Substitutions in a minibinder against glycine cleavage system protein H

The starting design is a helical minibinder of 67 residues, set against glycine cleavage system protein H from Lactobacillaceae.

Target sequence: MINMAGTIDDSRYFWKARATDGNFRIGLSDAAREEFGEISSVTFSTSDKEIRDGHDFLTLESPNTVSDTTVLHSPESGEVVRFHTELLYQPDLINSADRNKNWIVEVY

Starting sequence: PSETERRSREILDRFANEPGRREEVAREFHEFIAGFTAEDKETFDRVAADYSIADVQELARLERALR

A model of the two together, with the target as the first chain:
Amino acid sequence: MINMAGTIDDSRYFWKARATDGNFRIGLSDAAREEFGEISSVTFSTSDKEIRDGHDFLTLESPNTVSDTTVLHSPESGEVVRFHTELLYQPDLINSADRNKNWIVEVY
Amino acid sequence: PSETERRSREILDRFANEPGRREEVAREFHEFIAGFTAEDKETFDRVAADYSIADVQELARLERALR
């Protein structure tokens, strides 16, 4: 959905929480899992150094979507501390409701 | 450094520096992650932060193709 500022706003598909080290984690929300169904592949569509509000962030493959592929846009801007790289070789973690499993990136 | 850290760096270095051997490196990675404990997974994620996410993603893609 495009917000009133004319940018793509995918924020409903993510949760955000402060991590124990003081950084923020961003992960896939329950709403995203309900809408997209079982996700079979996760690809990070952003630079190594930062995420930028409204820019390509995450590409998901799911058999429940019309095109099998959904590109989600970052819900905020921030400096990347690390990606949850296990999602790349164990994508089923993103299908869990457990936030320790479905997180995507940690930002400063 | 732990053995997992050393092996992780060796695999990622070879993937980045030896593009003609990427399928071989992906096979080694496939075997390497098969035995991962939770600690090993966290170690690999930490080490991978020193590398290009594009390279890590391609390695993972090639590894998944071996399954």
């Amino acid at each position: 959905m495009i917000n009133m500022a004319g940018t793509i706003d995918d924020s409903r598909y993510f949760w955000k929480a402060r991590a124990t080290d003081g950084n923020f984690r961003i992960g896939l929300s329950d709403a995203a899992r309900e809408e997209f169904g079982e996700i079979s592949s996760v690809t990070f569509s952003t630079s190594d150094k930062e995420i930028r509000d409204g820019h390509d962030f995450l590409t998901l493959e799911s058999p429940n979507t019309v095109s099998d592929t959904t590109v989600l846009h970052s819900p905020e801007s921030g400096e990347v501390v690390r990606f949850h790289t296990e999602l790349l070789y164990q994508p089923d973690l993103i299908n869990s409701a457990d936030r320790n499993k479905n997180w995507i990136v940690e930002v400063y | 450094p732990s053995e997992t850290e050393r092996r992780s760096r060796e695999i990622l270095d070879r993937f980045a520096n030896e593009p003609g051997r990427r399928e071989e490196v992906a096979r080694e990675f496939h075997e390497f992650i098969a035995g991962f404990t939770a600690e090993d997974k966290e170690t690999f994620d930490r080490v991978a932060a020193d590398y290009s996410i594009a390279d890590v993603q391609e390695l993972a893609r090639l590894e998944r193709a071996l399954r």

The binder's second, third and fourth helices meet a short target helix and the neighboring strands. Binder Phe29, Ile33 and Phe44 gather around target Tyr89, while binder Lys41 and Asp45 face target Glu86 and Thr85. The fourth helix runs past target Phe83, Phe44 and Leu88, and ends with binder Arg64 and Arg67 hydrogen bonding to the target backbone.

All structures and binding effects here are predictions from computer models, with nothing measured. Every substitution is in the binder, and each design is compared with the parent sequence, the best one so far.

The first design is Ile33Leu/Ile53Met. Ile33 rests on target Tyr89, and Ile53 lies against target Phe44, Asp48 and Phe83, its backbone hydrogen bonding to Asp48. The pair is expected to help and becomes the parent sequence. Leu33 stays on Tyr89, and Met53 keeps the phenylalanines but leaves Asp48. Binder Asp45 moves its hydrogen bond from target Thr85 to Tyr89. These contacts offer no clear reason for the gain.

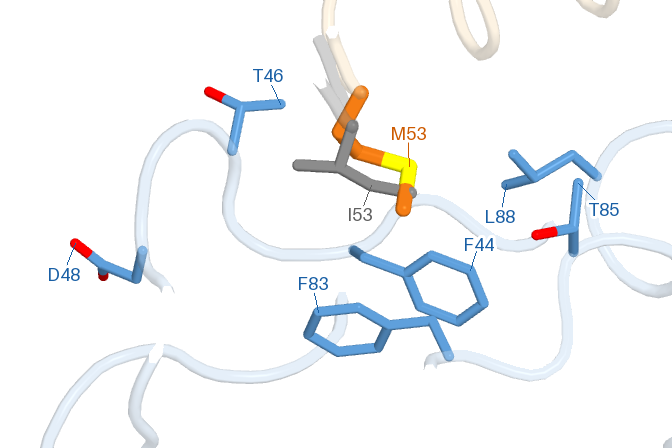
Ile53Met near target Phe44, Asp48 and Phe83, with the old side chain gray, the new one orange and target residues blue. These views use one predicted model apiece and draw its polar contacts as dashes; a bond that most other predictions lack is treated as absent in the text.

Lys41Met/Arg64Tyr replaces two positive residues. Lys41, in the third helix, forms a salt bridge with target Glu86, while Arg64 bonds to the backbone of target Ser40 and leans on Pro91. This is expected to hurt badly, and the binder cannot be placed reliably. Neither replacement is charged, and a stiff ring may be a poor stand-in for arginine, but the two effects cannot be separated.

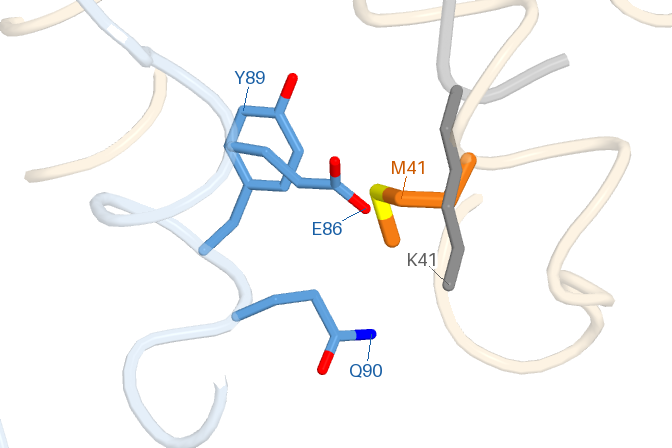
Lys41Met beside target Glu86, Tyr89 and Gln90.

Gln57Asn shortens a fourth-helix side chain that touches target Thr43 and Leu88 and hydrogen bonds to the backbone of target Phe44. It is expected to hurt greatly. No dependable arrangement of the complex emerges, so the cause is unclear, though a shorter amide may reach its partner less easily in this parent sequence.

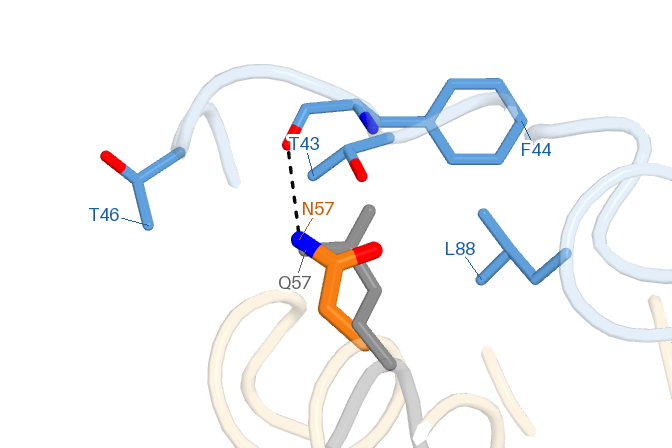
Gln57Asn with target Thr43, Phe44, Thr46 and Leu88.

In Phe29Tyr/Asp45Gly, both original residues contact target Tyr89, Phe29 by packing and Asp45 by a hydrogen bond. Asp45 also sits against target Thr85 and close to the like charge of Glu86. The combination is expected to hurt severely and leaves the binder's position uncertain. Glycine removes the side chain and tends to loosen helices, though the added hydroxyl at 29 could also contribute.

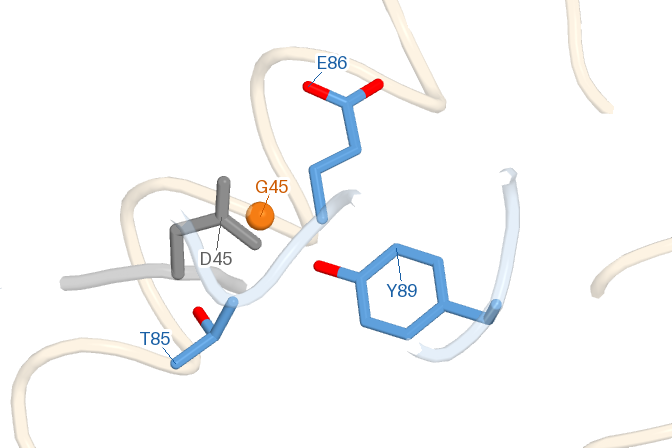
Asp45Gly facing target Thr85, Glu86 and Tyr89.

Asp45Ser changes that aspartate alone, where it meets target Thr85, Glu86 and Tyr89. It is expected to hurt a great deal. Ser45 only grazes Thr85 and Glu86, and binder Arg64 trades the backbone of target Ser40 for Ser41 and the backbone of Leu88. Serine is probably too short here, and relief from charge repulsion does not seem to compensate.

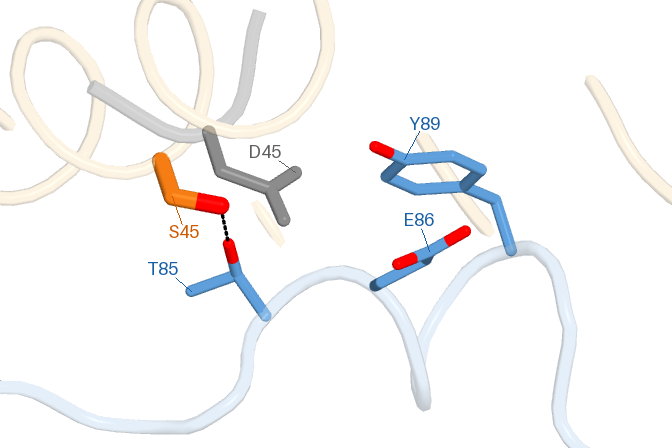
Asp45Ser alongside target Thr85, Glu86 and Tyr89.

Arg64Ala trims the side chain that spans target Ser40 and Pro91. Alone, it is expected to hurt heavily, and no trustworthy placement results. Alanine suits a helix, so the likelier cost is the loss of arginine's reach and hydrogen-bonding tip.

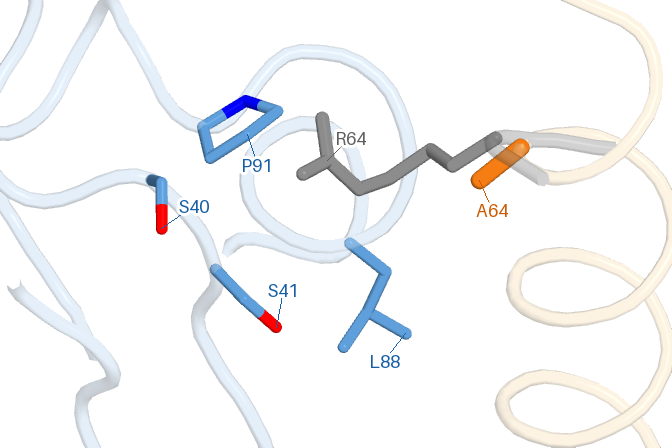
Arg64Ala near target Ser40, Ser41, Leu88 and Pro91.

Phe29Ala/Lys41Gln/Ala60Asp alters three helices. Phe29 sits on target Tyr89, Lys41 pairs with Glu86, and Ala60 fits against Leu88 and Tyr89. Together they are expected to hurt sharply, with the binding geometry unresolved. Removing a ring and pressing a charge against nonpolar surface are both plausible causes.

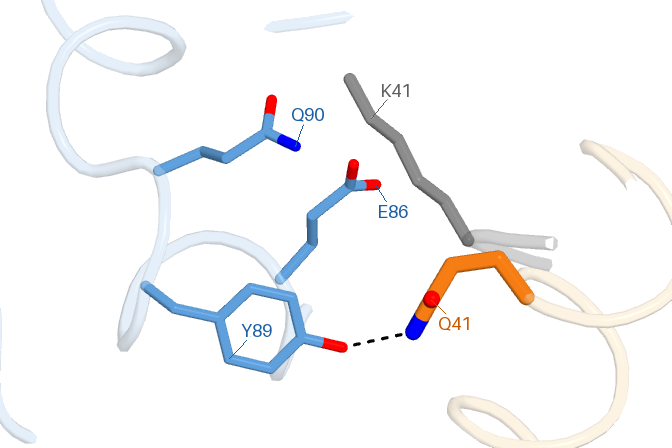
Lys41Gln with target Glu86, Tyr89 and Gln90.

Arg67Lys keeps the charge of the binder's terminal residue, which hydrogen bonds to the backbone of target Tyr89. The swap is expected to hurt. Lys67 finds no lasting partner, although binder Arg64 now touches Tyr89. Arginine's longer, broader tip seems to matter beyond its charge.

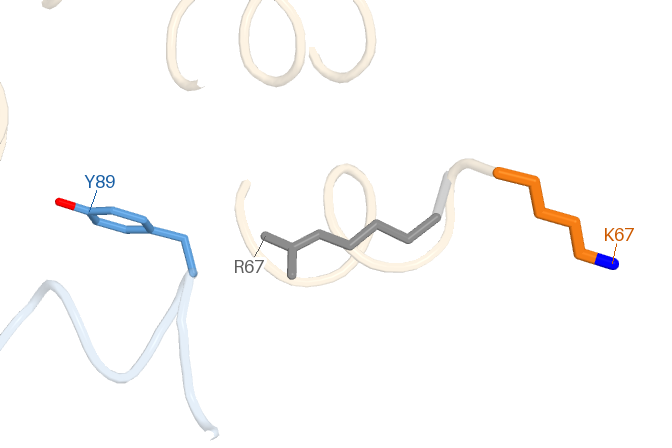
Arg67Lys and target Tyr89.

Lys41Arg/Arg64Lys/Arg67His exchanges the basic residues that engage target Glu86, Ser40 and Pro91, and Tyr89, respectively. The set is expected to hurt greatly and yields no credible model of the complex. These exchanges look conservative, but they remove both arginines that bond to the target backbone, which may explain the loss.

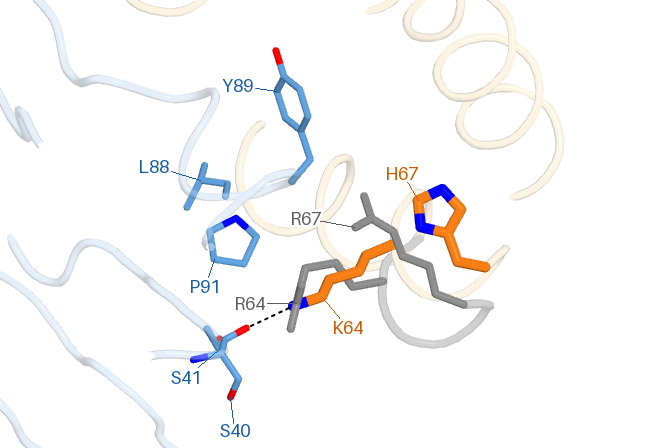
Arg64Lys and Arg67His with target Ser40, Ser41, Leu88, Tyr89 and Pro91.

Asp45Asn/Met53Ile neutralizes the aspartate beside target Glu86 and restores isoleucine where methionine meets target Phe44 and Phe83. This design is expected to hurt. Asn45 hydrogen bonds to target Thr85, Glu86 and Tyr89, and Ile53 regains Asp48, but binder Arg64 leaves Ser40 and Pro91 for Ser41 and Leu88. That shift also accompanies Asp45Ser, so local gains may come at a cost elsewhere.

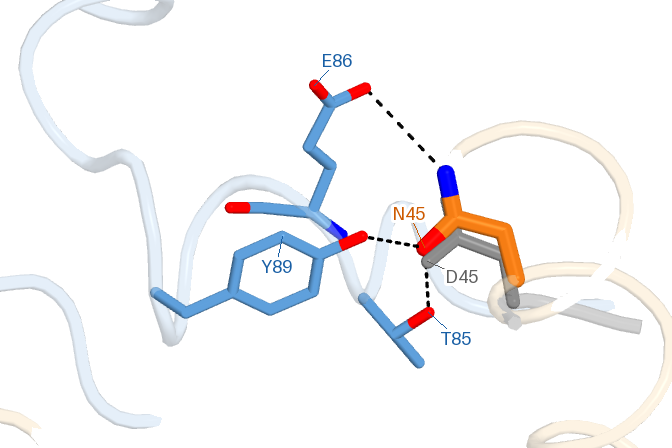
Asp45Asn among target Thr85, Glu86 and Tyr89.

Ala54Glu/Gln57Asp adds two acids to the fourth helix. Ala54 has no regular target partner, whereas Gln57 contacts target Thr43, Leu88 and the Phe44 backbone. They are expected to hurt badly, and the binder has no well-defined position. Aspartate cannot donate a hydrogen bond as an amide can, and added negative charge may suit this acidic target poorly.

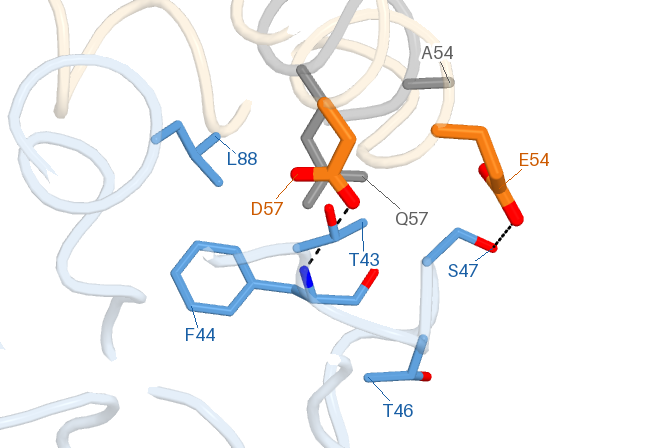
Gln57Asp and Ala54Glu near target Thr43, Phe44, Ser47 and Leu88.

Gln57Met/Arg67Phe puts nonpolar residues in place of those bonding to the backbone at target Phe44 and Tyr89. The pair is expected to hurt by a wide margin. Met57 nestles against target Thr43, Phe44 and Leu88, while Phe67 makes no persistent contact. Both hydrogen bonds disappear, and packing apparently cannot replace them.

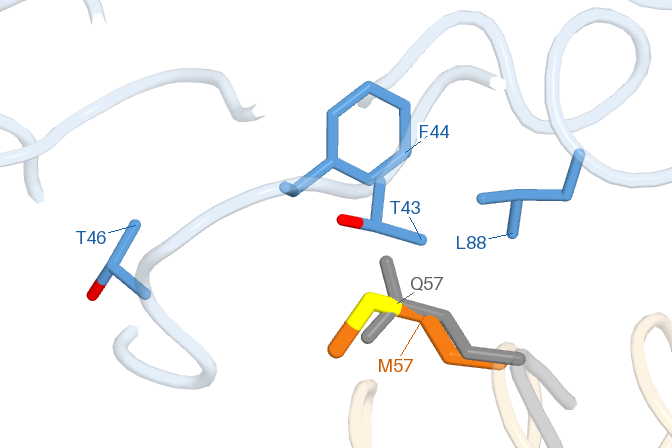
Gln57Met against target Thr43, Phe44 and Leu88.

Leu33Trp/Asp45Met enlarges two neighbors of target Tyr89, one packed against it and one hydrogen bonded to it. This is expected to hurt. Trp33 and Met45 both touch Tyr89, Met45 also meets target Glu86, and binder Lys41 loses its salt bridge. The added bulk may rearrange the site, with methionine preserving reach but giving up polar bonding.

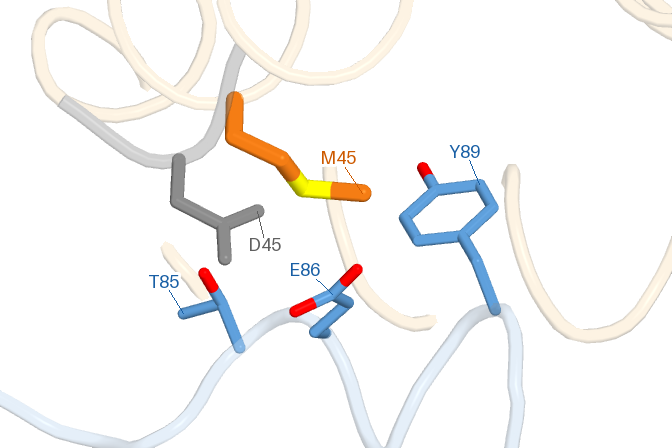
Asp45Met next to target Thr85, Glu86 and Tyr89.

Phe36Tyr/Lys41Glu/Arg64Ala combines a loop residue that brushes target Tyr89 with the partners of target Glu86 and of Ser40 and Pro91. It is expected to hurt severely, and no convincing complex forms in the models. Glu41 could repel Glu86, but Arg64Ala is already very costly alone, so little can be learned about the other two.

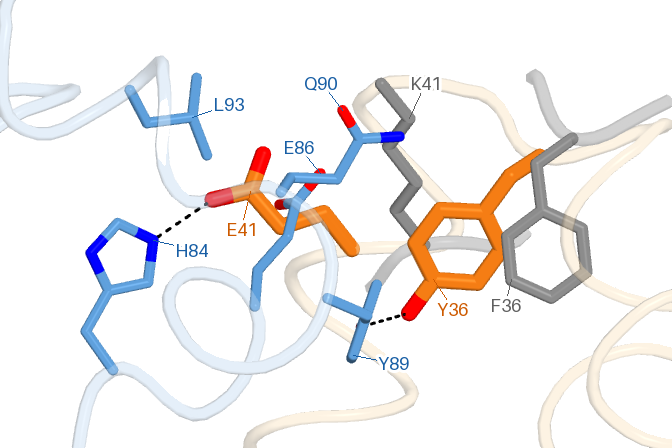
Lys41Glu and Phe36Tyr around target His84, Glu86, Tyr89 and Gln90.

Phe29Lys/Lys41Arg/Arg67Asp changes the residues on the ring of target Tyr89, on Glu86 and on the Tyr89 backbone. The trio is expected to hurt heavily. Arg41 keeps the salt bridge, but Lys29 hardly reaches Tyr89, Asp67 is unengaged, and binder Phe44 comes off the ring. Losing the enclosure of Tyr89 probably outweighs a new salt bridge from binder Glu42 to target Arg82.

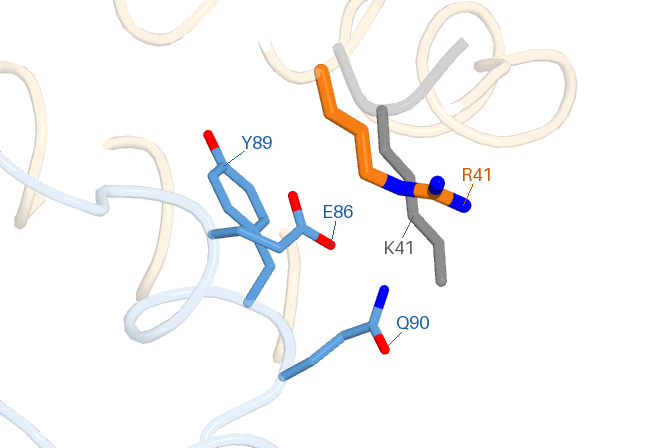
Lys41Arg with target Glu86, Tyr89 and Gln90.

Lys41Ala/Met53Ile shortens the salt-bridge partner of target Glu86 and returns isoleucine to target Phe44 and Phe83. The design is expected to help and is the new parent sequence. Ala41 still touches Glu86, and Ile53 recovers its backbone bond to target Asp48. Binder Asp45 leaves Tyr89 to hydrogen bond with Thr85 and rest on His84. The salt bridge appears dispensable, perhaps because a small residue lets the helices settle together.

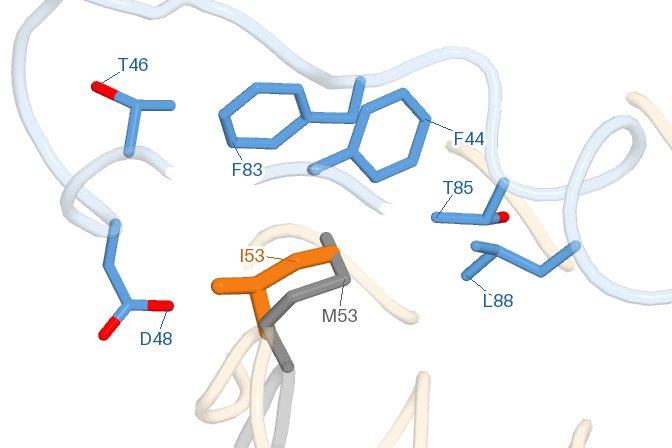
Met53Ile beside target Phe44, Asp48 and Phe83.

Leu33Ile restores the original second-helix residue on target Tyr89. It is expected to help and is carried forward. Ile33 touches the same ring, and binder Arg46 draws near the like charge of target Arg82, so the contacts do not explain the gain. The parent sequence now differs from the start only by Lys41Ala, which shows that this substitution alone is predicted to help.

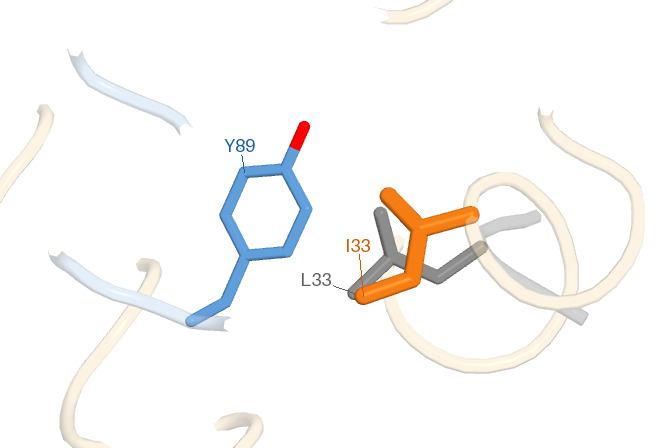
Leu33Ile at target Tyr89.

Ala41Leu enlarges the residue lying against target Glu86. This is expected to hurt greatly. Leu41 still meets Glu86, but binder Arg46 parts from target Arg82 and binder Arg64 from target Tyr89. A branched, nonpolar side chain may wedge the surfaces apart without the charge pairing that lysine offers.

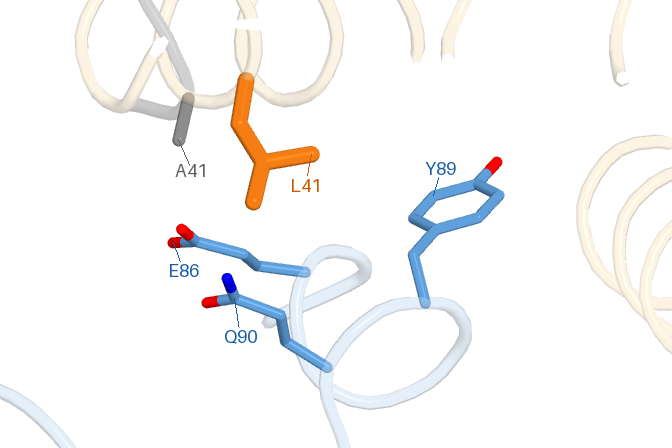
Ala41Leu near target Glu86, Tyr89 and Gln90.

Glu23Gln/Phe32Leu/Gln57Asn changes two second-helix residues with no stable target contact, along with the glutamine that meets target Phe44 and Leu88. The combination is expected to help and is kept. Asn57 holds the bond to the Phe44 backbone and touches target Thr43, binder Phe44 gains target Thr85, and Gln23 and Leu32 remain out of contact. Gln57Asn alone is very costly in an earlier parent sequence, so its effect probably depends on context, and no single substitution can be credited.

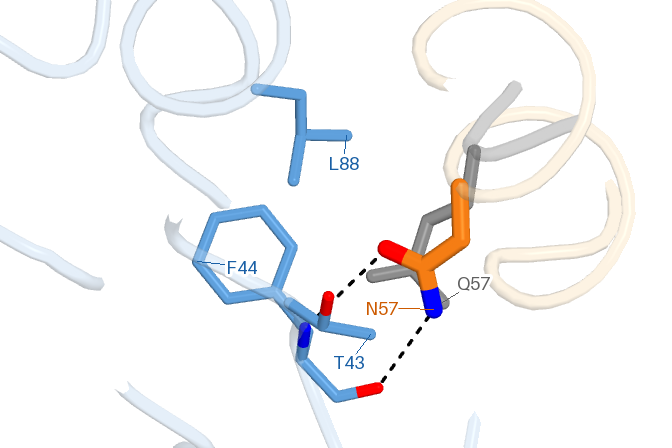
Gln57Asn with target Thr43, Phe44 and Leu88.

This design is the best overall. It differs from the start by Glu23Gln/Phe32Leu/Lys41Ala/Gln57Asn, has a confidently modelled interface, and is predicted to bind far better.

Final sequence: PSETERRSREILDRFANEPGRRQEVAREFHELIAGFTAEDAETFDRVAADYSIADVNELARLERALR

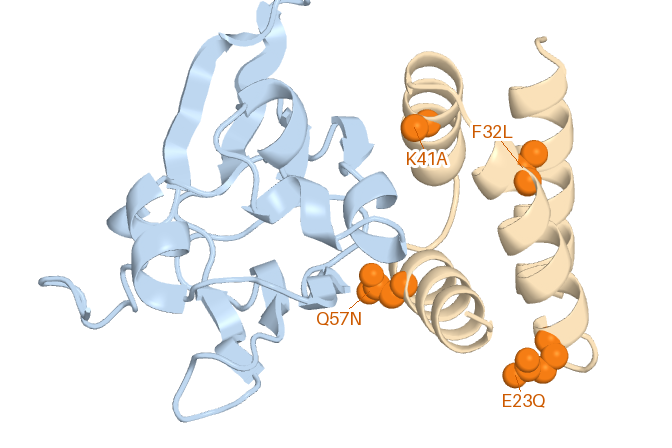
The final complex, with the target pale blue, the binder pale orange and side chains that differ from the start as orange spheres.

The predictions favor a binder that surrounds target Tyr89 with nonpolar side chains, here Phe29, Ile33, Phe36 and Phe44. Along the fourth helix, binder Ile53 covers target Phe44 and Phe83, while Val56 and Ala60 cover Leu88. Position 41 does best with a small alanine against target Glu86, and position 45 with an aspartate that reaches Thr85 and the adjoining backbone. The target's exposed backbone calls for an amide at binder position 57, its length depending on the rest of the sequence, and arginines at 64 and 67.

The predictions argue against leucine at 41, serine at 45, alanine at 64 and lysine at 67, each tested alone. With less certainty, since these come in combinations, they also discourage replacing Phe29, adding acids to the fourth helix and trading hydrogen bonds to the target backbone for nonpolar bulk.